Interviewer: What chemical problem does this site pose?

Designer: The target, a STAS/SEC14 domain-containing protein from Acinetobacter, presents a patch of helices and loops where acidic and polar groups mingle with hydrophobic side chains. A binder has to cover the oily parts without leaving buried charges unpaired. All structures and binding outcomes here are computed rather than measured.

Interviewer: The target sequence is: MTYNINRVHFQKPESINSNFFLVDEKQTNYHKILIVAFFGEYPDGSSGNEHGEYIATISMLGLQAFNPSCIILDFRELFYHWGDSILDVFGDIHQFKNDKTNPNEPPFPIIVVSSSKSSGLLSLITEYGENRPDWHFFDMVKAIDYAIEKAEEWLDS

The starting design, a 66-residue minibinder, is: GFRERLEQLVPPEYAAMVERLVKKLAGMSEEEILARVYRFARKLFNDRELAERIVAVAREYVRENS

Computed backbone of the complex, before any changes:
Amino acid sequence: MTYNINRVHFQKPESINSNFFLVDEKQTNYHKILIVAFFGEYPDGSSGNEHGEYIATISMLGLQAFNPSCIILDFRELFYHWGDSILDVFGDIHQFKNDKTNPNEPPFPIIVVSSSKSSGLLSLITEYGENRPDWHFFDMVKAIDYAIEKAEEWLDS
Amino acid sequence: GFRERLEQLVPPEYAAMVERLVKKLAGMSEEEILARVYRFARKLFNDRELAERIVAVAREYVRENS
């Protein structure tokens, strides 16, 4: 019996890229806050499925590599108009960080920062007739302030 | 004391975080305090053996101050 073993590469759509950042821990009361910045283009509708998978994969890679107590998904430089495939990212991150031995643990904190370039994202995450989610921001400084608070809540639970 | 023993296990900044948590939980049962300390240490350091050592230090503190 012989097996064919084929070399593969991590699949990355050409139109989207990412960077990892950590906020200086001296400024965050030593809470580790990971920022994953995505930039480029997210195609509309089902054409964005690979991009959503990329965002989820990179986010989980960052969670594993850096072990933060909060993640900020920075979409300010990502062109995004519509589609719902990006929503799977939140569930994927929560499932990745889920501690099944602690049923009372709050969800791992995920914070989103967006801009007019990613205008469809805010519409997608906001229910009709409701206010913008508390975990969504346009200003990175305000997002980091919130992240510090949520990291402490998650660590202390 | 308690803080000095924690600082033998982790850097001072993180020892301060553990101490703050233990004092915040004052009034809970020993069992509940130690479970919370273990979960906190596992989240912060992702190191089972280190978390167990931190819990051992916390256990002695809780018993001395019960």

Each mutant is compared with the baseline, the best design so far. Binder Leu44, in helix 3, only grazes target Asn67 and Leu155. Would L44K leave binding unaffected?

Designer: No, predicted binding rises, and this becomes the baseline. Lys44 packs against Leu155 and hydrogen-bonds to the backbone of target Tyr30, while its own backbone bonds to Asn67. Binder Tyr14 and Met17 also settle against target Tyr30 and His31, respectively. Lysine probably suits this spot by combining a greasy stem with a polar tip.

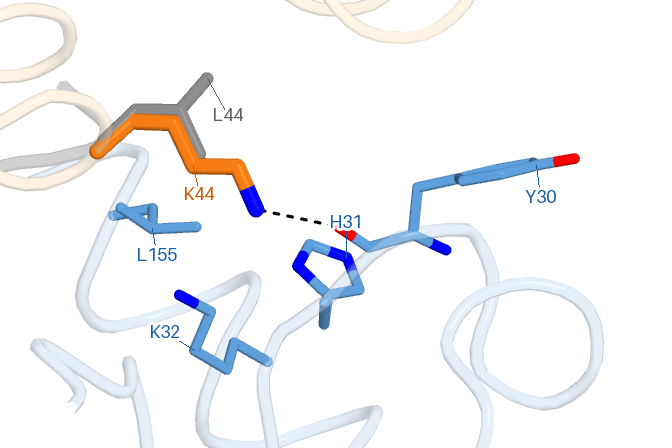
L44K near target Tyr30 and Leu155, with the old side chain gray, the new one orange and target residues blue. These views use one predicted model apiece and draw its polar contacts as dashes; some don't hold up in repeat predictions, and the text doesn't count them.

Interviewer: Binder Glu13, in helix 2, rests against target Tyr30. Is E13I bad news?

Designer: Yes, very bad news in the prediction. No reliable bound arrangement emerges, so there are no contacts to explain why.

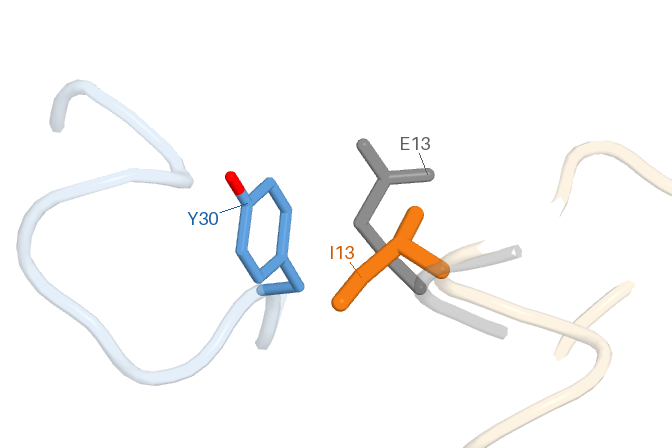
E13I beside target Tyr30.

Interviewer: Binder Leu21, also in helix 2, just brushes target Asp156. How would you describe the impact of L21F?

Designer: Positive, the predictions say, and it joins the baseline. Phe21 packs against Asp156, binder Lys24 gains a salt bridge to target Glu152, and binder Asn46 meets target Asn67. Binder Met17 and Arg36 lose contacts, but the larger ring seems to fill a gap.

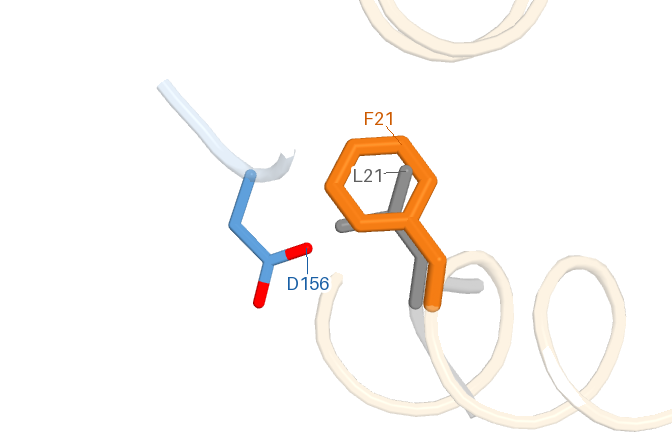
L21F beside target Asp156.

Interviewer: With that ring lying on Asp156, does F21I improve binding?

Designer: No, predicted binding is far worse. Ile21 has no lasting target contact, and binder Lys24 loses its bridges to target Glu152 and Asp156. Hydrophobicity alone is apparently insufficient without the ring's reach.

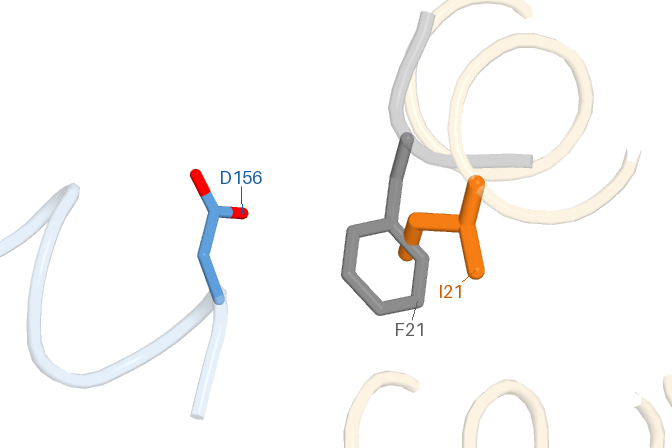
F21I beside target Asp156.

Interviewer: Binder Phe40, in helix 3, packs against target Leu155. Would F40M leave binding unchanged?

Designer: No, binding is expected to drop. Met40 still touches Leu155, so the contacts don't explain it, though a flexible chain may fit less snugly than a ring.

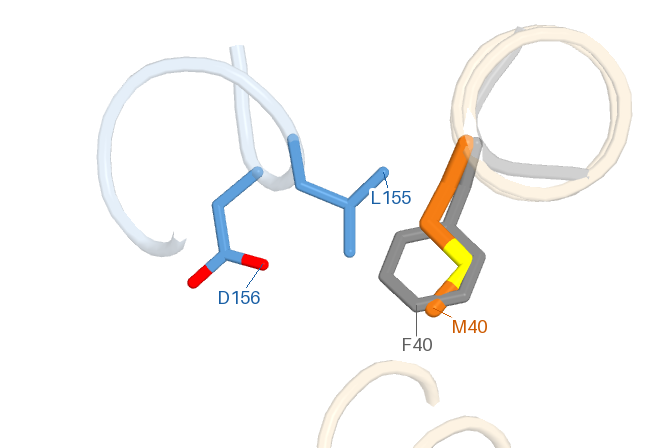
F40M near target Leu155 and Asp156.

Interviewer: In this baseline, binder Pro11 in a loop, Arg20 in helix 2 and Ala35 in helix 3 have no stable target contacts. Are P11I, R20K and A35L together bad news?

Designer: No, they're predicted to be good news, and all three carry forward. Lys20 forms a salt bridge with target Glu152, while Ile11 and Leu35 make no steady contact. Binder Met17 regains target His31, and binder Arg39 bonds to the backbone of target Thr101. This mutant alone can't tell us which mutation helps.

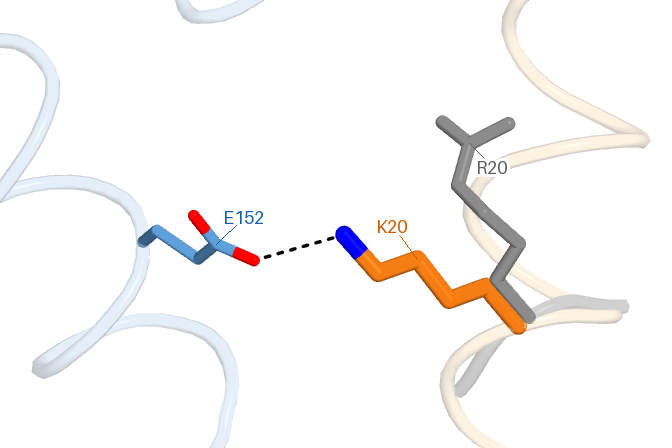
R20K beside target Glu152.

Interviewer: Binder Lys44 links target Tyr30, Asn67 and Leu155. What is the impact of K44N?

Designer: Strongly negative, by the prediction. Asn44 keeps the Asn67 and Leu155 contacts but loses the bond to Tyr30's backbone. Asparagine is probably too short to reach it, while the original leucine has no side-chain donor.

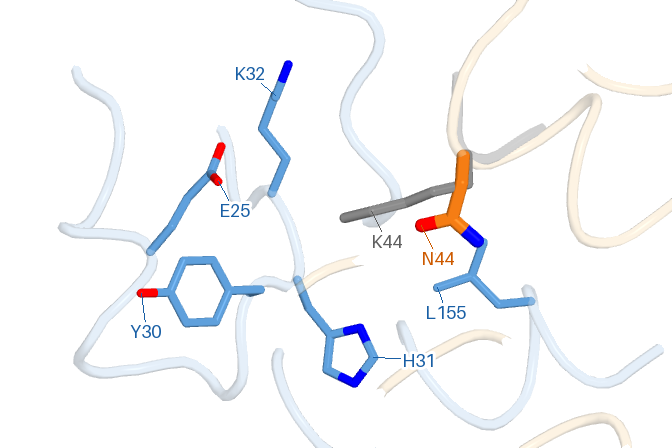
K44N near target Tyr30, His31 and Leu155.

Interviewer: Binder Met17, in helix 2, nestles against target Tyr30 and His31. Does M17Y improve binding?

Designer: No, modelled binding gets much worse. Tyr17 keeps His31 and adds a hydrogen bond to target Asp156, but leaves Tyr30, and binder Lys20 and Lys24 both lose target Glu152. The rigid ring may shift the helix, costing more than the new bond earns.

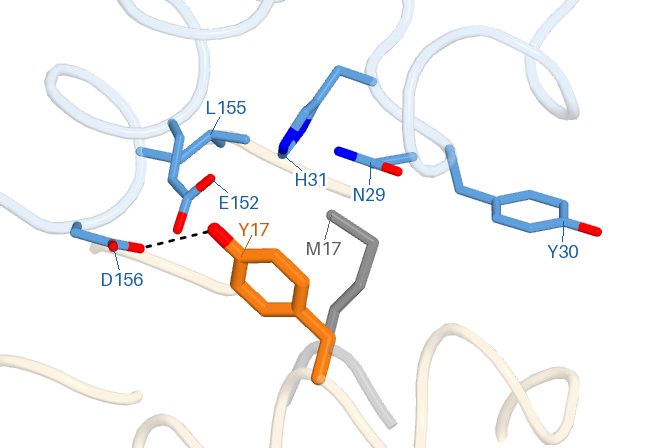
M17Y among target Tyr30, His31 and Asp156.

Interviewer: Binder Tyr14, on the same helix, hydrogen-bonds to target Glu25 and packs against Tyr30. Would binding be unaffected by Y14E?

Designer: No, predicted binding falls sharply. Glu14 holds neither partner. Losing the ring and bringing a negative charge near Glu25 probably both hurt.

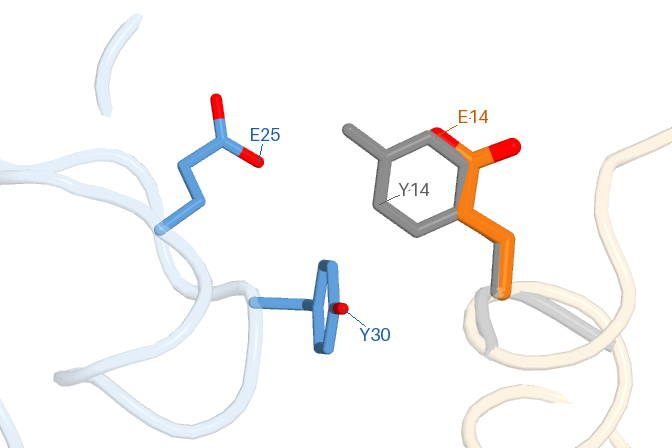
Y14E near target Glu25 and Tyr30.

Interviewer: Binder Arg39, in helix 3, bonds to the backbone of target Thr101 and lies against Asn102. Is R39P bad news?

Designer: Yes, the predicted loss is large. Pro39 keeps neither contact, and with no backbone NH it may also distort the helix.

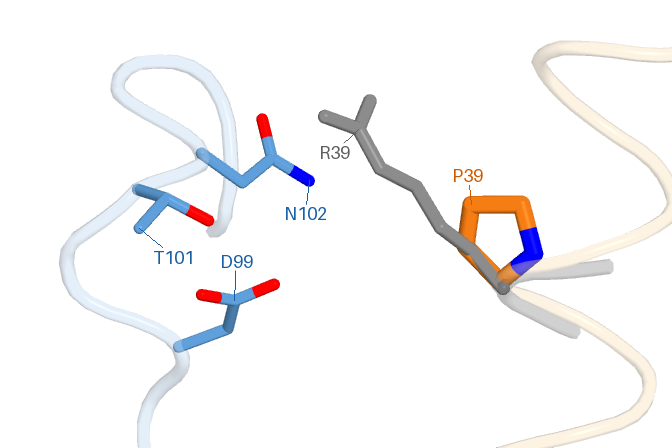
R39P near target Thr101 and Asn102.

Interviewer: Binder Phe45, in helix 3, makes only glancing contact with target Asn67. How would you describe the effect of F45H?

Designer: Very negative, according to the predictions. His45 also just grazes Asn67, yet binder Met17 loses target His31, and both salt bridges to target Glu152 disappear. The local contact doesn't explain this; perhaps phenylalanine supports the binder's own fold.

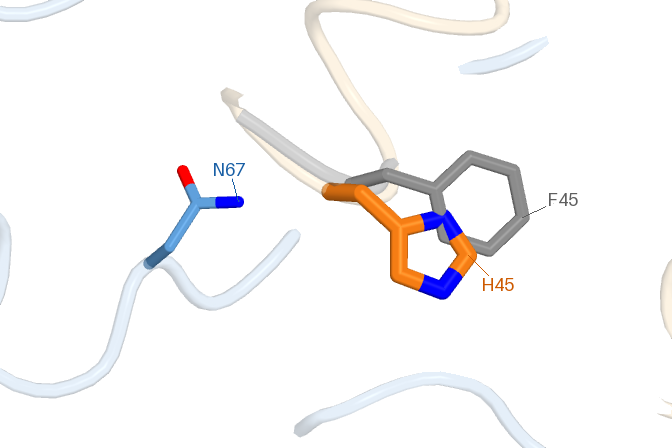
F45H beside target Asn67.

Interviewer: Back at binder Glu13, resting on target Tyr30, does E13Y improve binding?

Designer: No, computed binding is far weaker. Tyr13 still packs against Tyr30, but binder Met17 loses both Tyr30 and His31. Since isoleucine also does badly, this position may prefer a flexible, charged side chain.

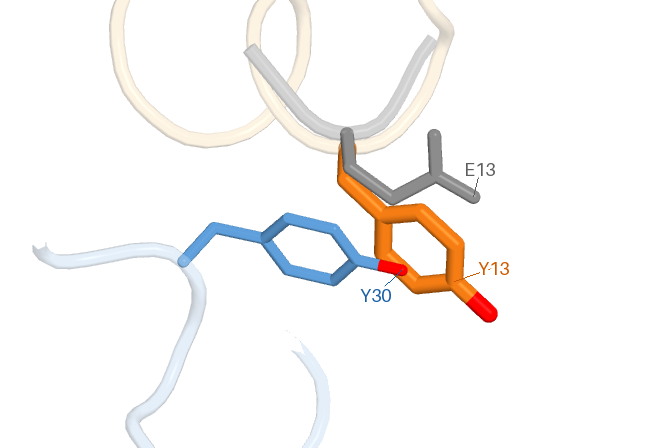
E13Y beside target Tyr30.

Interviewer: Binder Arg39 still contacts target Thr101 and Asn102. Is it true that R39Q would make no difference?

Designer: No, predicted binding drops, though less than with proline. Gln39 only skims Asn102 and loses the Thr101 bond. Glutamine suits a helix, so the likely shortfall is arginine's reach or charge.

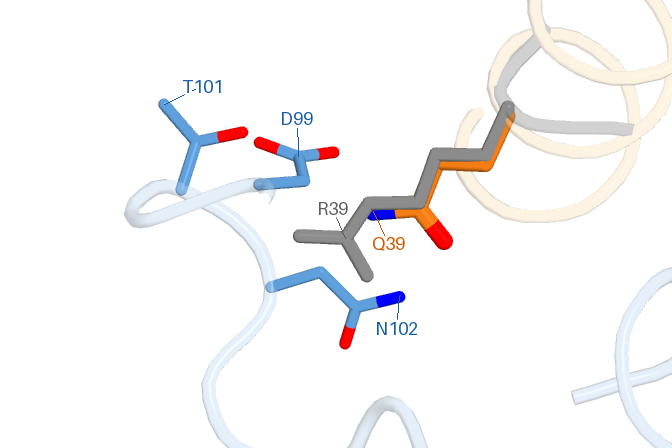
R39Q near target Thr101 and Asn102.

Interviewer: Binder Lys20 pairs with target Glu152. Is reverting it with K20R bad news?

Designer: No, the prediction is neither good nor bad, and the baseline keeps lysine. Arg20 has no persistent target contact, so that bridge seems dispensable. The earlier triple mutant's gain therefore probably owes more to P11I, A35L or both, for reasons the contacts don't reveal.

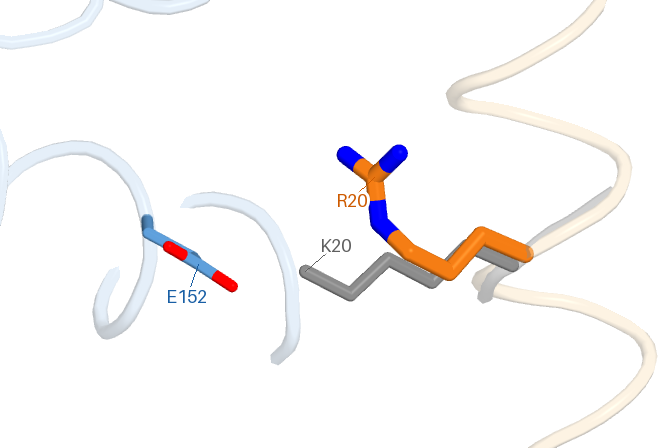
K20R beside target Glu152.

Interviewer: Binder Phe40 sits on target Leu155, and binder Asn46, in a loop, on target Asn67. Binder Lys43, in helix 3, forms a salt bridge with target Glu105, bonds to Asn67 and the Trp154 backbone, and packs against Trp154 and Leu155. What is the impact of F40Y, K43E and N46S together?

Designer: Severely negative in the prediction, with no dependable model of the complex. Repulsion between Glu43 and Glu105 is plausible, but the three effects can't be separated.

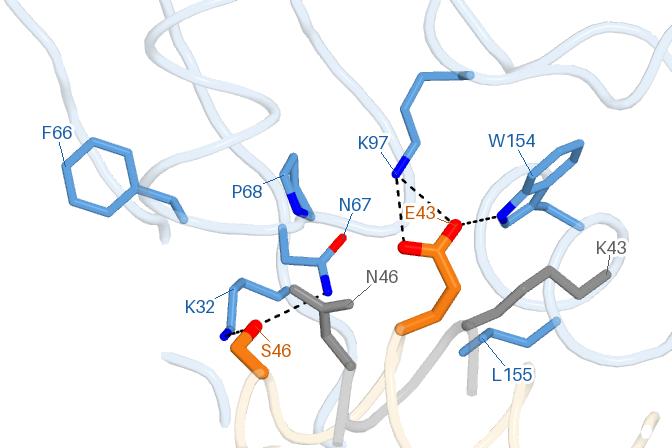
K43E and N46S near target Asn67, Trp154 and Leu155.

Interviewer: Binder Phe21 lies on target Asp156, binder Arg42 in helix 3 has no regular partner, and Lys43 has the network just described. Does combining F21L, R42M and K43R improve binding?

Designer: No, it is predicted to be far worse. Arg43 keeps most of that network and bonds to the backbone of target Ser157, but loses Leu155. Leu21 and Met42 make no steady contact, and binder Lys24 loses both salt bridges. That echoes F21I, so losing the ring probably contributes, and arginine can't be judged separately.

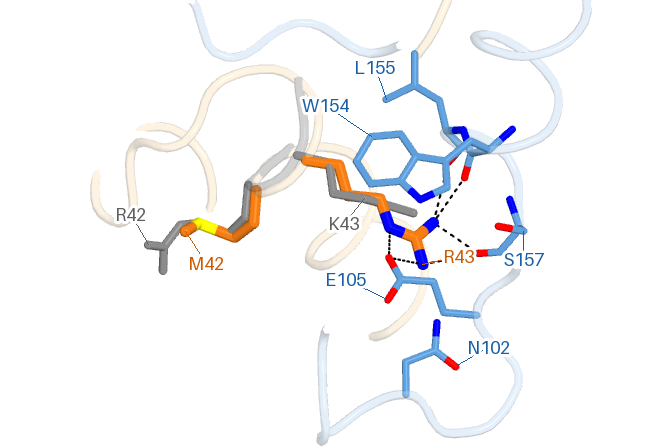
K43R and R42M near target Asn102, Glu105 and Trp154.

Interviewer: Binder Lys43 ties together target Asn67, Glu105, Trp154 and Leu155. Would K43P alone leave binding unaffected?

Designer: No, predicted binding falls steeply, and no convincing complex emerges. Proline removes the charge and long stem and may bend the helix, so any of these could be responsible.

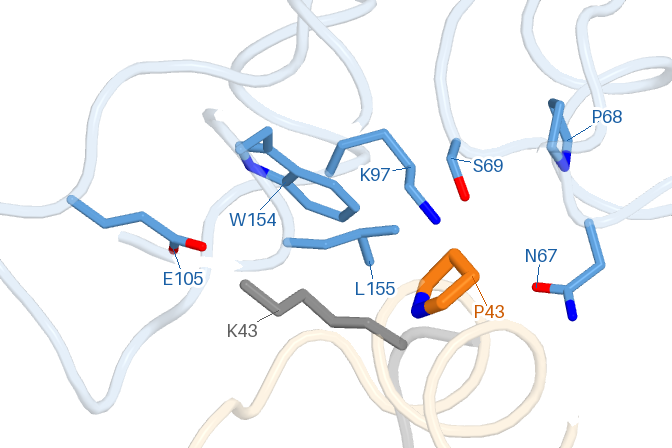
K43P near target Asn67, Glu105, Trp154 and Leu155.

Interviewer: Which design is best overall?

Designer: The one carrying P11I, R20K, L21F, A35L and L44K. Its predicted binding is far better than the starting design's, and its interface is modelled with confidence.

Its sequence is: GFRERLEQLVIPEYAAMVEKFVKKLAGMSEEEILLRVYRFARKKFNDRELAERIVAVAREYVRENS

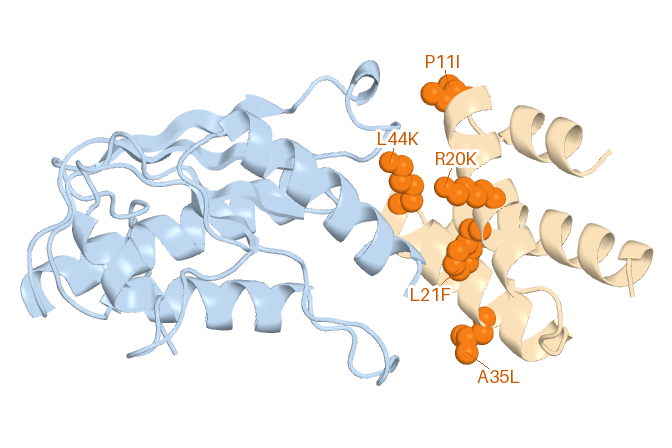
The final complex, with the target pale blue, the binder pale orange and side chains that differ from the start as orange spheres.

Interviewer: What does this target want from a binder?

Designer: On binder helix 2, the predictions favor Glu13, Tyr14 and flexible Met17 around target Tyr30, with Tyr14 also bonding to target Glu25. They favor a phenylalanine ring at 21 against target Asp156, beside Lys24 pairing with Glu152 and Asp156. Position 20 accepts lysine or arginine.

On helix 3, they favor long, positively charged side chains: Arg39 for the target's Thr101 backbone, Lys43 for Glu105 and Trp154, and Lys44 for the Tyr30 backbone. Binder Phe40 covers target Leu155, and binder Phe45 is worth keeping despite its slight contact.

They disfavor prolines in helix 3, shorter side chains at 39 and 44, isoleucine or tyrosine at 13, tyrosine at 17, giving up the rings at 14, 21 or 40, and probably any acid facing the target's glutamates.